# Designing a minibinder against glycerophosphoryl diester phosphodiesterase

The binder covers a varied surface on glycerophosphoryl diester phosphodiesterase: a loop bearing several hydrophobic side chains, a short charged helix, an acidic loop and a pocket lined partly by strands.

Target sequence: MKSCYRFILVILLSSCSNMKTITNTPSRDGGFDKQGHRGCRGLMPENTIPAMLHALELNVTTLELDVVITKDKQVVLSHEPFFNHEIATKPDGALVTEAEEKSLNIFHMPYDEVKRFDVGLRPHPRFPQQQKNAAYKPLLRDLFDSIAVYLQSHKRPQPYFNIETKCLPVTDDIFHPKPEEFVELLMAVIREKKMEQWVIIQSFDFRTLQYLHQHYPNIKTAMLIEDDDQRGIEKQIESLGFMPTIYSPHYSLVNKQLISYCHQRKIKVIPWTVNTKEEIEQLKTMGVDGIISDYPNLF

Starting binder, 73 residues: DEEERRRLARRYKRELKEKLRAYKRSGYKDEKALVRSVIKFLAVRLESDGDDDDEDVKEAEKVLKKYERYWYR

In silico complex, binder last:
Amino acid sequence: MKSCYRFILVILLSSCSNMKTITNTPSRDGGFDKQGHRGCRGLMPENTIPAMLHALELNVTTLELDVVITKDKQVVLSHEPFFNHEIATKPDGALVTEAEEKSLNIFHMPYDEVKRFDVGLRPHPRFPQQQKNAAYKPLLRDLFDSIAVYLQSHKRPQPYFNIETKCLPVTDDIFHPKPEEFVELLMAVIREKKMEQWVIIQSFDFRTLQYLHQHYPNIKTAMLIEDDDQRGIEKQIESLGFMPTIYSPHYSLVNKQLISYCHQRKIKVIPWTVNTKEEIEQLKTMGVDGIISDYPNLF
Amino acid sequence: DEEERRRLARRYKRELKEKLRAYKRSGYKDEKALVRSVIKFLAVRLESDGDDDDEDVKEAEKVLKKYERYWYR
Repeated sequence: MKSCYRFILVILLSSCSNMKTITNTPSRDGGFDKQGHRGCRGLMPENTIPAMLHALELNVTTLELDVVITKDKQVVLSHEPFFNHEIATKPDGALVTEAEEKSLNIFHMPYDEVKRFDVGLRPHPRFPQQQKNAAYKPLLRDLFDSIAVYLQSHKRPQPYFNIETKCLPVTDDIFHPKPEEFVELLMAVIREKKMEQWVIIQSFDFRTLQYLHQHYPNIKTAMLIEDDDQRGIEKQIESLGFMPTIYSPHYSLVNKQLISYCHQRKIKVIPWTVNTKEEIEQLKTMGVDGIISDYPNLF
Repeated sequence: DEEERRRLARRYKRELKEKLRAYKRSGYKDEKALVRSVIKFLAVRLESDGDDDDEDVKEAEKVLKKYERYWYR
């Protein structure tokens, strides 16, 4: 009983202050969307809780991340459905090699096995400024919990989570479930944590977005477009079959005509991955609604 | 175990070679089946088997290049 009343007092004070701060986050329409790519891959190990917390310290408005599915149906943060040779160290201390990486298939591992790999100590050949710390691939539910604790403790506004479903037609049932099961597993975590209003689901594979539009129409969607996609935006939207919340092209595809086309249809433009101050400022001047960067310190 | 993976890897390698031949005979039309067979083999391949010199495996792996962006970038 005495510990309960202490618990209640702390909750009430923190809830009132942090909830107002969180709910008063500027709208995406009223502010520039600063998205931290895999948290802040240029500065911290990608797709880890420390990287997400560091990105929040740098005042990002959105945490961008990738998810895959484990053998025991857990939603885990990872850009690849296998342990990438640039970031991963095996539980025995050996570095993952390029030749073996695809055999270290997360879809065939229970999360308890996935968690034993380190993804933060290995020097990253492409990000020399990245801090090196022991880290593992977190569950999405544990990320949501950790961020909620951090926001309460630090009185920070609620970020959005831009979540990529790592899905590809040719790898269905090899590296991941089919789109319908993928989305249902993802949505179960989002609903468990009551995060529906704070997530955006992004994908290069439109099938997960199409399933979301049909079954979860209130979930925000982002269509990802590679630099070599030659179809043009009209055919891309036709292929998607509905108007997305966000159009997220490779930054080399962005021009004022594209932005005007999207804005006339109330579609936001948020290109990726923009890693120099000069390019960030050029895209801001063109009128993009946000940017995904490995270096959110440059915003 | 390792013995089971070795047996599976030999089976998937044989299937990969069959899909590569079918892909060529079709005039390069059935890429999806080939790509899936390559990925299935790579997902179980044991590094100790020394398959690096197999010309059919090397040729089939090149077809994966268009999907590389999903793996590394």

Every structure and binding outcome here is computed rather than measured. Each trial edits the template, the best binder so far, which is initially the starting design.

## Trial 1

Does R69M reduce how well the binder holds onto the target?

Prediction: Yes, the hold is reduced. Arg69, on binder helix 3, forms salt bridges with target Glu226 and Asp227, whereas methionine finds no lasting partner. Binder Arg73 takes over both bridges, so the cost may come from placing an oily side chain beside an acidic loop. The edit is dropped.

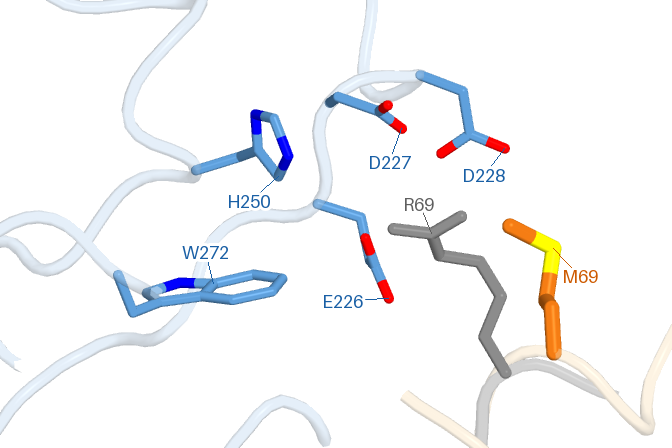
R69M near target Glu226, Asp227 and Asp228, with the old side chain gray, the new one orange and target residues blue. Here and below, any dashes link polar atoms that lie close in one sampled model; the text counts only contacts that most of the models share.

## Trial 2

What does K40L do to affinity for the target?

Prediction: It leaves affinity about the same. Lysine and leucine at this helix 2 position both rest against target Ile174, suggesting that the contact relies on the carbon chain more than the charge. The template keeps Lys40.

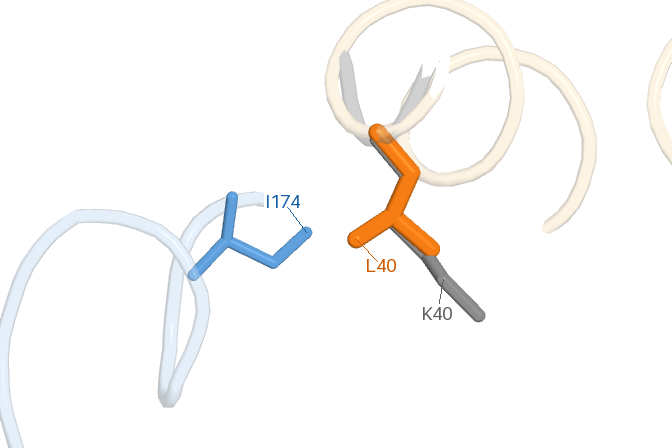
K40L beside target Ile174.

## Trial 3

How does A43V/Y70H change binding to the target?

Prediction: It boosts binding. On binder helix 2, Ala43 only grazes target Lys102, Ser103 and Asn105, while the larger valine reaches target Phe175. In the binder's tail, Tyr70 lies against target Leu168 and Phe204, while histidine just brushes target His79 and Lys166. Valine against an aromatic ring is a plausible hydrophobic gain, but neither edit is tested alone. Both enter the template.

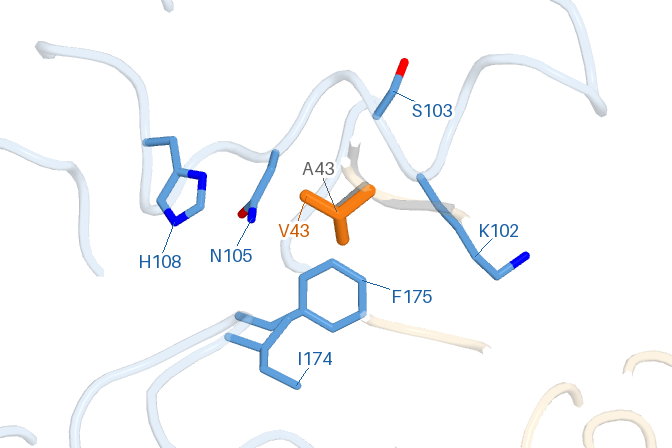
A43V among target Lys102, Ser103, Asn105 and Phe175.

## Trial 4

Does R36L loosen the binder's hold?

Prediction: Yes, greatly. Arg36, on binder helix 2, hydrogen-bonds to the backbone of target Val170 and Asp172 and leans on target Ile174. Leucine touches Val170, but its side chain cannot form hydrogen bonds. Binder Lys32, Lys40 and Tyr67 also lose contact with this loop, suggesting that arginine anchors the region. Arg36 stays.

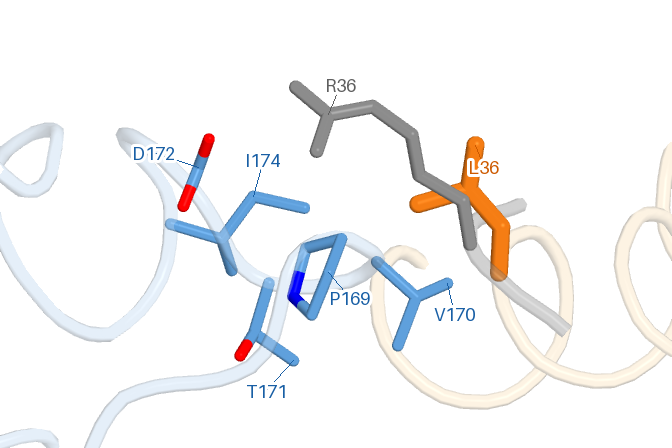
R36L beside target Val170, Asp172 and Ile174.

## Trial 5

What does R36G/I39M do to affinity?

Prediction: It reduces affinity sharply. The edits remove binder Arg36's hydrogen-bonding group and replace Ile39, which nestles against target Thr171, Ile174 and Phe175. The edited binder cannot be placed reliably, so its contacts are unknown. Glycine may also destabilize helix 2, but the two edits' effects cannot be separated. Neither is kept.

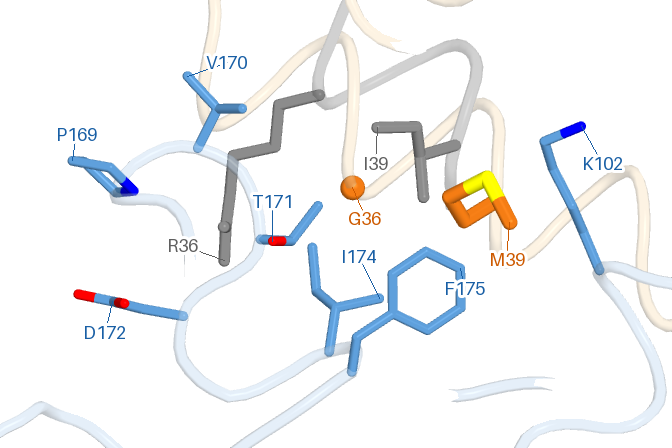
R36G/I39M near target Val170, Thr171, Asp172, Ile174 and Phe175.

## Trial 6

How does K40Y/R45D change binding?

Prediction: It erodes binding severely. Binder Tyr40 preserves lysine's contact with target Ile174. In the loop after helix 2, however, Arg45 donates a hydrogen bond to the backbone of target Ala99, and aspartate makes no stable contact. That loss could matter, as could tyrosine's bulk. The template is unchanged.

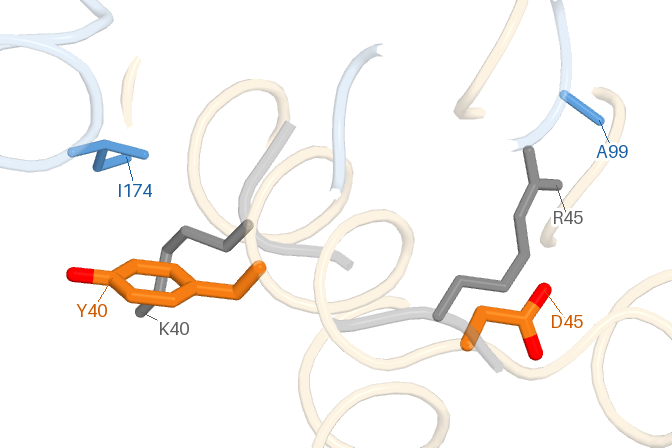
K40Y/R45D with target Ala99 and Ile174.

## Trial 7

Does V43K weaken the hold on the target?

Prediction: Yes, by a large margin. Binder Val43 sits against target Phe175, whereas lysine only skims target Ser103 and His108. Binder Arg36 also loses both hydrogen bonds to the target backbone. A long, charged side chain probably fits this hydrophobic spot poorly and shifts helix 2. Val43 stays.

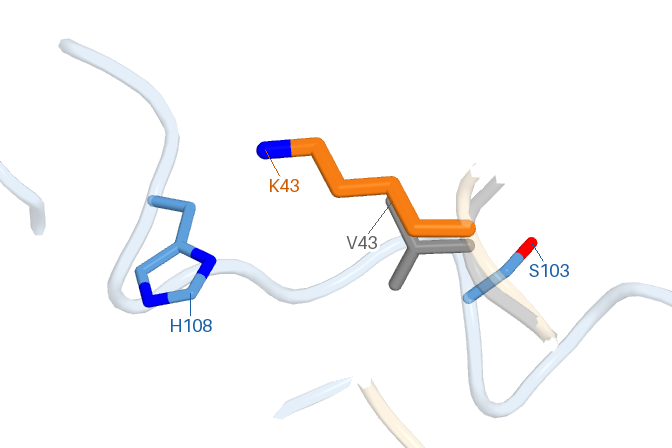
V43K near target Ser103 and His108, with the old binder laid onto the new pose.

## Trial 8

What does R36D/Y72R do to affinity?

Prediction: It reduces affinity. Binder Asp36 still touches target Ile174 but lacks arginine's bonds to the target backbone. In the tail, Tyr72 contacts target Asn84, His85, Glu101 and Arg126, while its replacement merely grazes target Arg38 and His79. The lost anchor is a likely cause, given trial 4, though this pair does not isolate it. The pair is dropped.

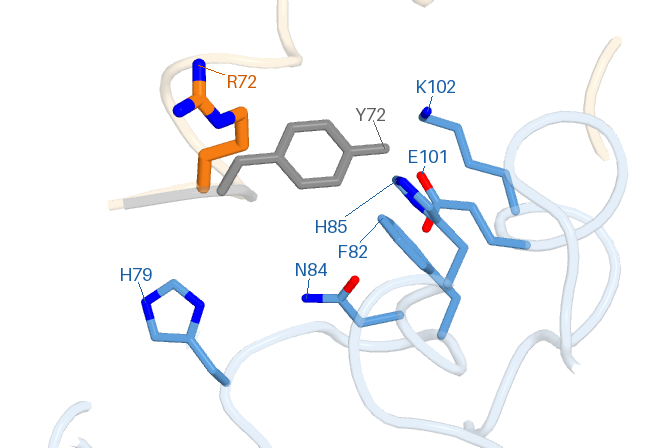
Y72R near target His79, Asn84, His85 and Glu101.

## Trial 9

How does K32E/V43K change binding?

Prediction: It erodes binding severely. In the template, Lys32 on helix 2 touches target Val170, and Val43 touches target Phe175. The edited binder has no trustworthy placement from which to read contacts. V43K alone causes a large predicted loss, so K32E need not be harmful. Neither is kept.

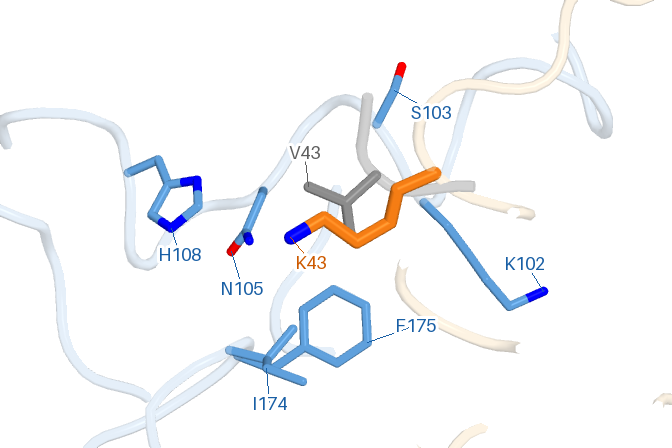
V43K among target Ser103, Asn105, His108 and Phe175.

## Trial 10

Does R36H reduce the binder's hold?

Prediction: Yes, the hold is reduced. Histidine keeps the contact with target Ile174 and the hydrogen bond to the backbone of target Val170, but loses the bond to Asp172. Preserving part of arginine's role may explain why it costs less than leucine. The template retains Arg36.

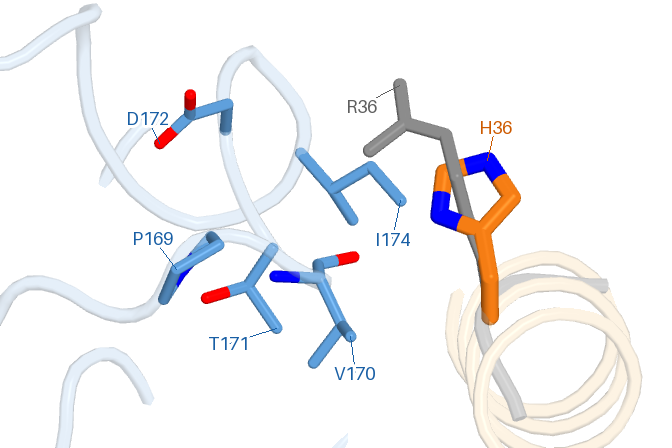
R36H beside target Val170, Asp172 and Ile174.

## Trial 11

What does R69N do to affinity?

Prediction: It leaves affinity essentially alone. In this template, Arg69 forms salt bridges with target Glu226, Asp227 and Asp228, while asparagine has no persistent contact. Those bridges therefore seem dispensable. Polar asparagine may suit these surroundings better than methionine does in trial 1, although the templates differ. The edit is not adopted.

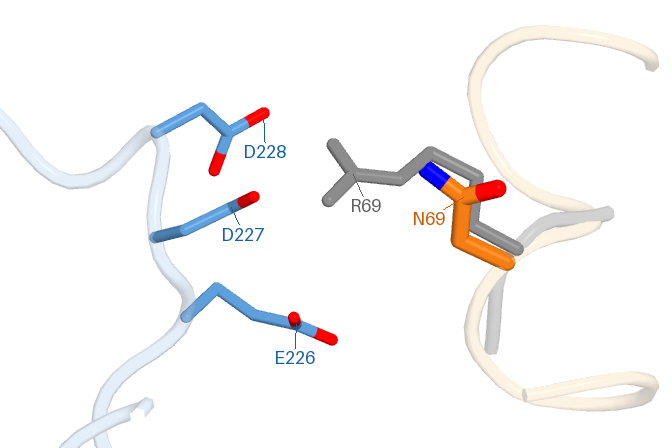
R69N facing target Glu226, Asp227 and Asp228.

## Trial 12

How does R36E change binding?

Prediction: It erodes binding greatly. Glutamate still reaches target Ile174, but it cannot donate arginine's hydrogen bonds to the backbone of target Val170 and Asp172. Its negative charge may also be unwelcome near Asp172. Arg36 remains.

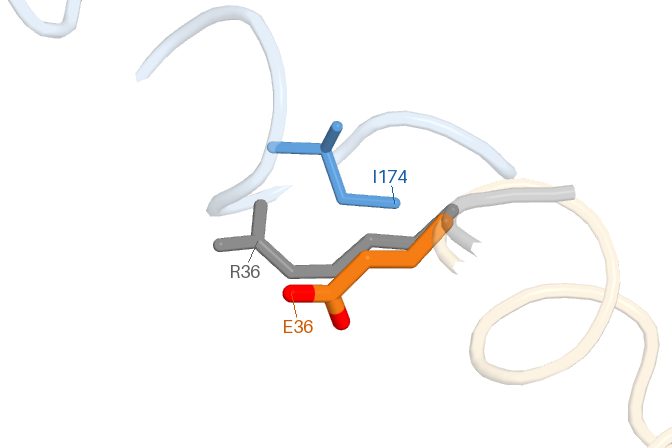
R36E beside target Ile174, with the old binder laid onto the new pose.

## Trial 13

Does K32A/R69K loosen the hold on the target?

Prediction: No, the hold is about the same. Binder Ala32 retains little of lysine's contact with target Val170. Binder Lys69 preserves the positive charge and the salt bridges to target Asp227 and Asp228. Unless the edits offset each other, a long side chain at position 32 appears unnecessary. The template stands.

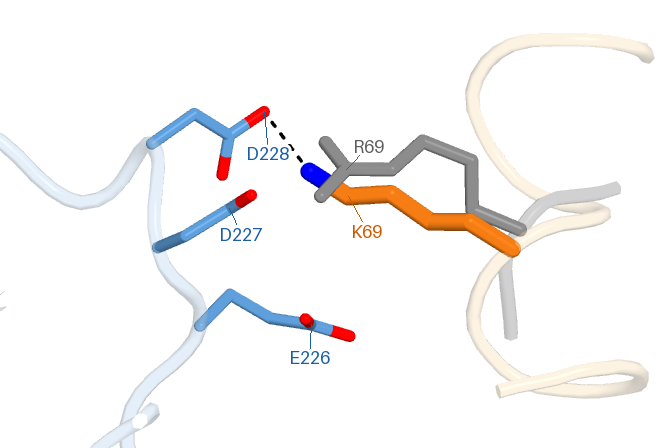
R69K facing target Glu226, Asp227 and Asp228.

## Trial 14

What does Y72R alone do to affinity?

Prediction: It raises affinity. Arginine gives up tyrosine's packing against target Asn84 and His85, but turns a hydrogen bond with target Glu101 into a salt bridge and keeps the backbone bond to target Arg126. The charge pairing may outweigh repulsion from nearby target Lys102. This result also points to R36D as the liability in trial 8. Y72R joins the template.

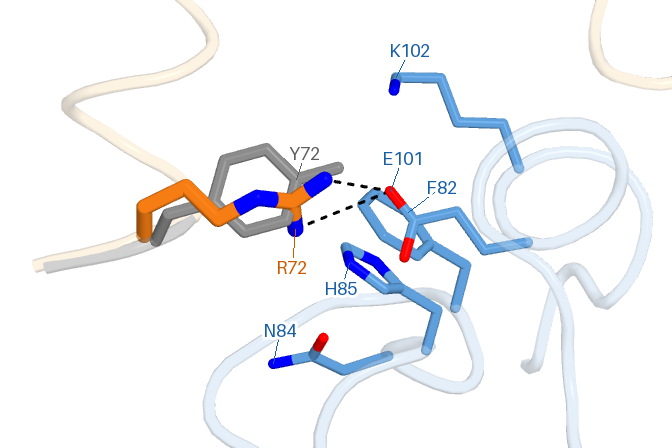
Y72R among target Asn84, His85, Glu101 and Lys102.

## Trial 15

How does K32F/R72N change binding?

Prediction: It leaves binding roughly as is. Binder Phe32 covers target Pro169 as well as Val170, while binder Asn72 loses the salt bridge to target Glu101 and scarcely reaches target Arg126. A hydrophobic gain might balance an electrostatic loss, but the pair cannot establish that. Neither edit is carried forward.

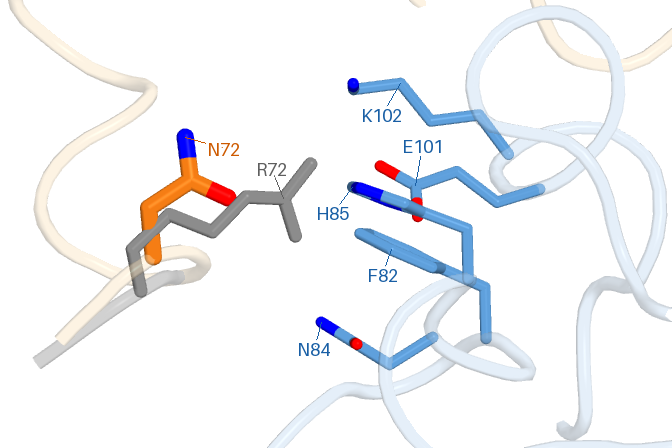
R72N near target Glu101 and Lys102.

## Trial 16

Does L42W/R69D weaken the binder's hold?

Prediction: Yes, drastically. On binder helix 2, Trp42 meets target Lys102 just as leucine does. Binder Asp69 loses the salt bridges to target Glu226, Asp227 and Asp228. Since asparagine sheds those bridges harmlessly, likelier causes are repulsion from the acidic loop, tryptophan's bulk, or both. The pair is dropped.

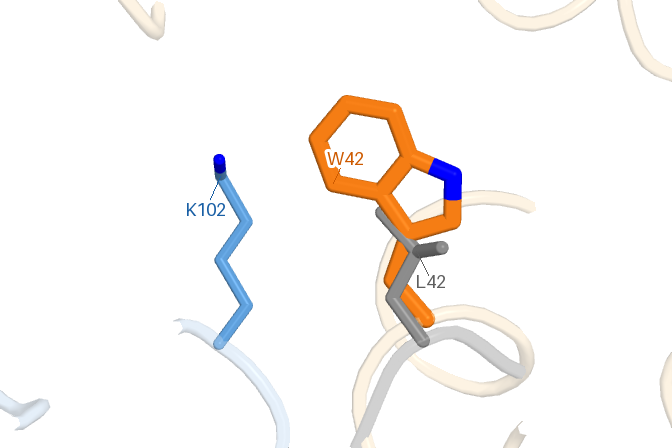
L42W beside target Lys102.

## Trial 17

What does A33P/R73F do to affinity?

Prediction: It raises affinity. Binder position 33, on helix 2, has no regular target contact as either alanine or proline. At the binder's C-terminus, phenylalanine gives up arginine's salt bridge to target Glu226, keeps contact with target Phe204 and Trp272, and adds target His37, Glu64, Leu224 and Ile292. Its backbone hydrogen-bonds to target His37 as well as Arg38 and His79. Filling this partly hydrophobic pocket with a ring is the likelier explanation, though proline's contribution is not isolated. Both edits enter the template.

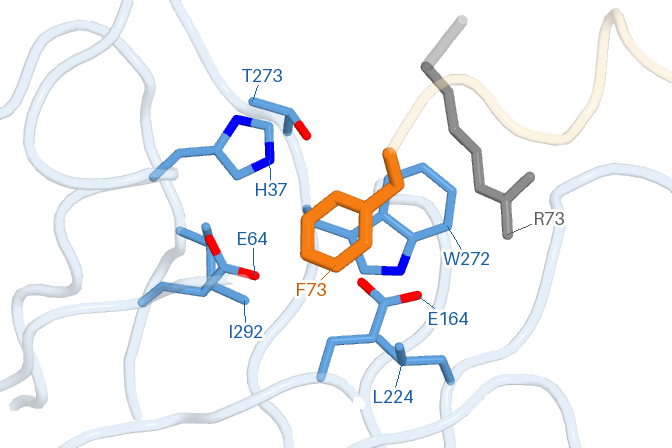
R73F among target His37, Glu64, Leu224, Trp272 and Ile292.

## The resulting design

The best design carries A33P/A43V/Y70H/Y72R/R73F. It is predicted to bind far better than the starting design, and its interface is modelled with confidence. Some contacts shift along the way: binder His70 now hydrogen-bonds to target Asp228, and binder Arg72 makes a backbone bond to target Arg38 and no longer bridges to Glu101.

Final sequence: DEEERRRLARRYKRELKEKLRAYKRSGYKDEKPLVRSVIKFLVVRLESDGDDDDEDVKEAEKVLKKYERHWRF

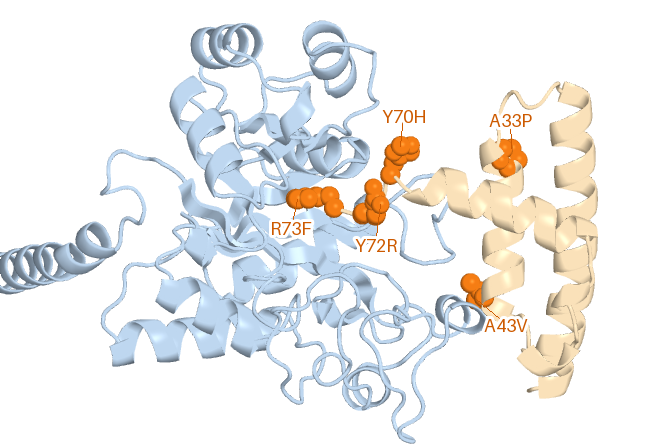
The final complex, with the target pale blue, the binder pale orange and the side chains changed from the start as orange spheres.

## What this target wants from a binder

The predictions favor a helix anchored to the target loop running from Val170 to Phe175. Binder position 36 is best as arginine, which donates hydrogen bonds to two backbone sites. Position 43 suits a compact hydrophobic side chain such as valine, joining binder Ile39 against target Phe175. Position 40 accepts lysine or leucine against target Ile174.

In the binder's tail, the predictions favor arginine over tyrosine at 72 and a pocket-filling phenylalanine at 73. Support for Phe73, like that for His70 and Pro33, comes only from paired edits. Position 32 appears tolerant, and position 69 accepts positive or neutral polar side chains.

The predictions argue against replacing Arg36, or placing lysine at 43 or methionine at 69. They also disfavor K40Y/R45D and L42W/R69D, each of which combines a bulkier side chain on helix 2 with an arginine-to-aspartate charge reversal.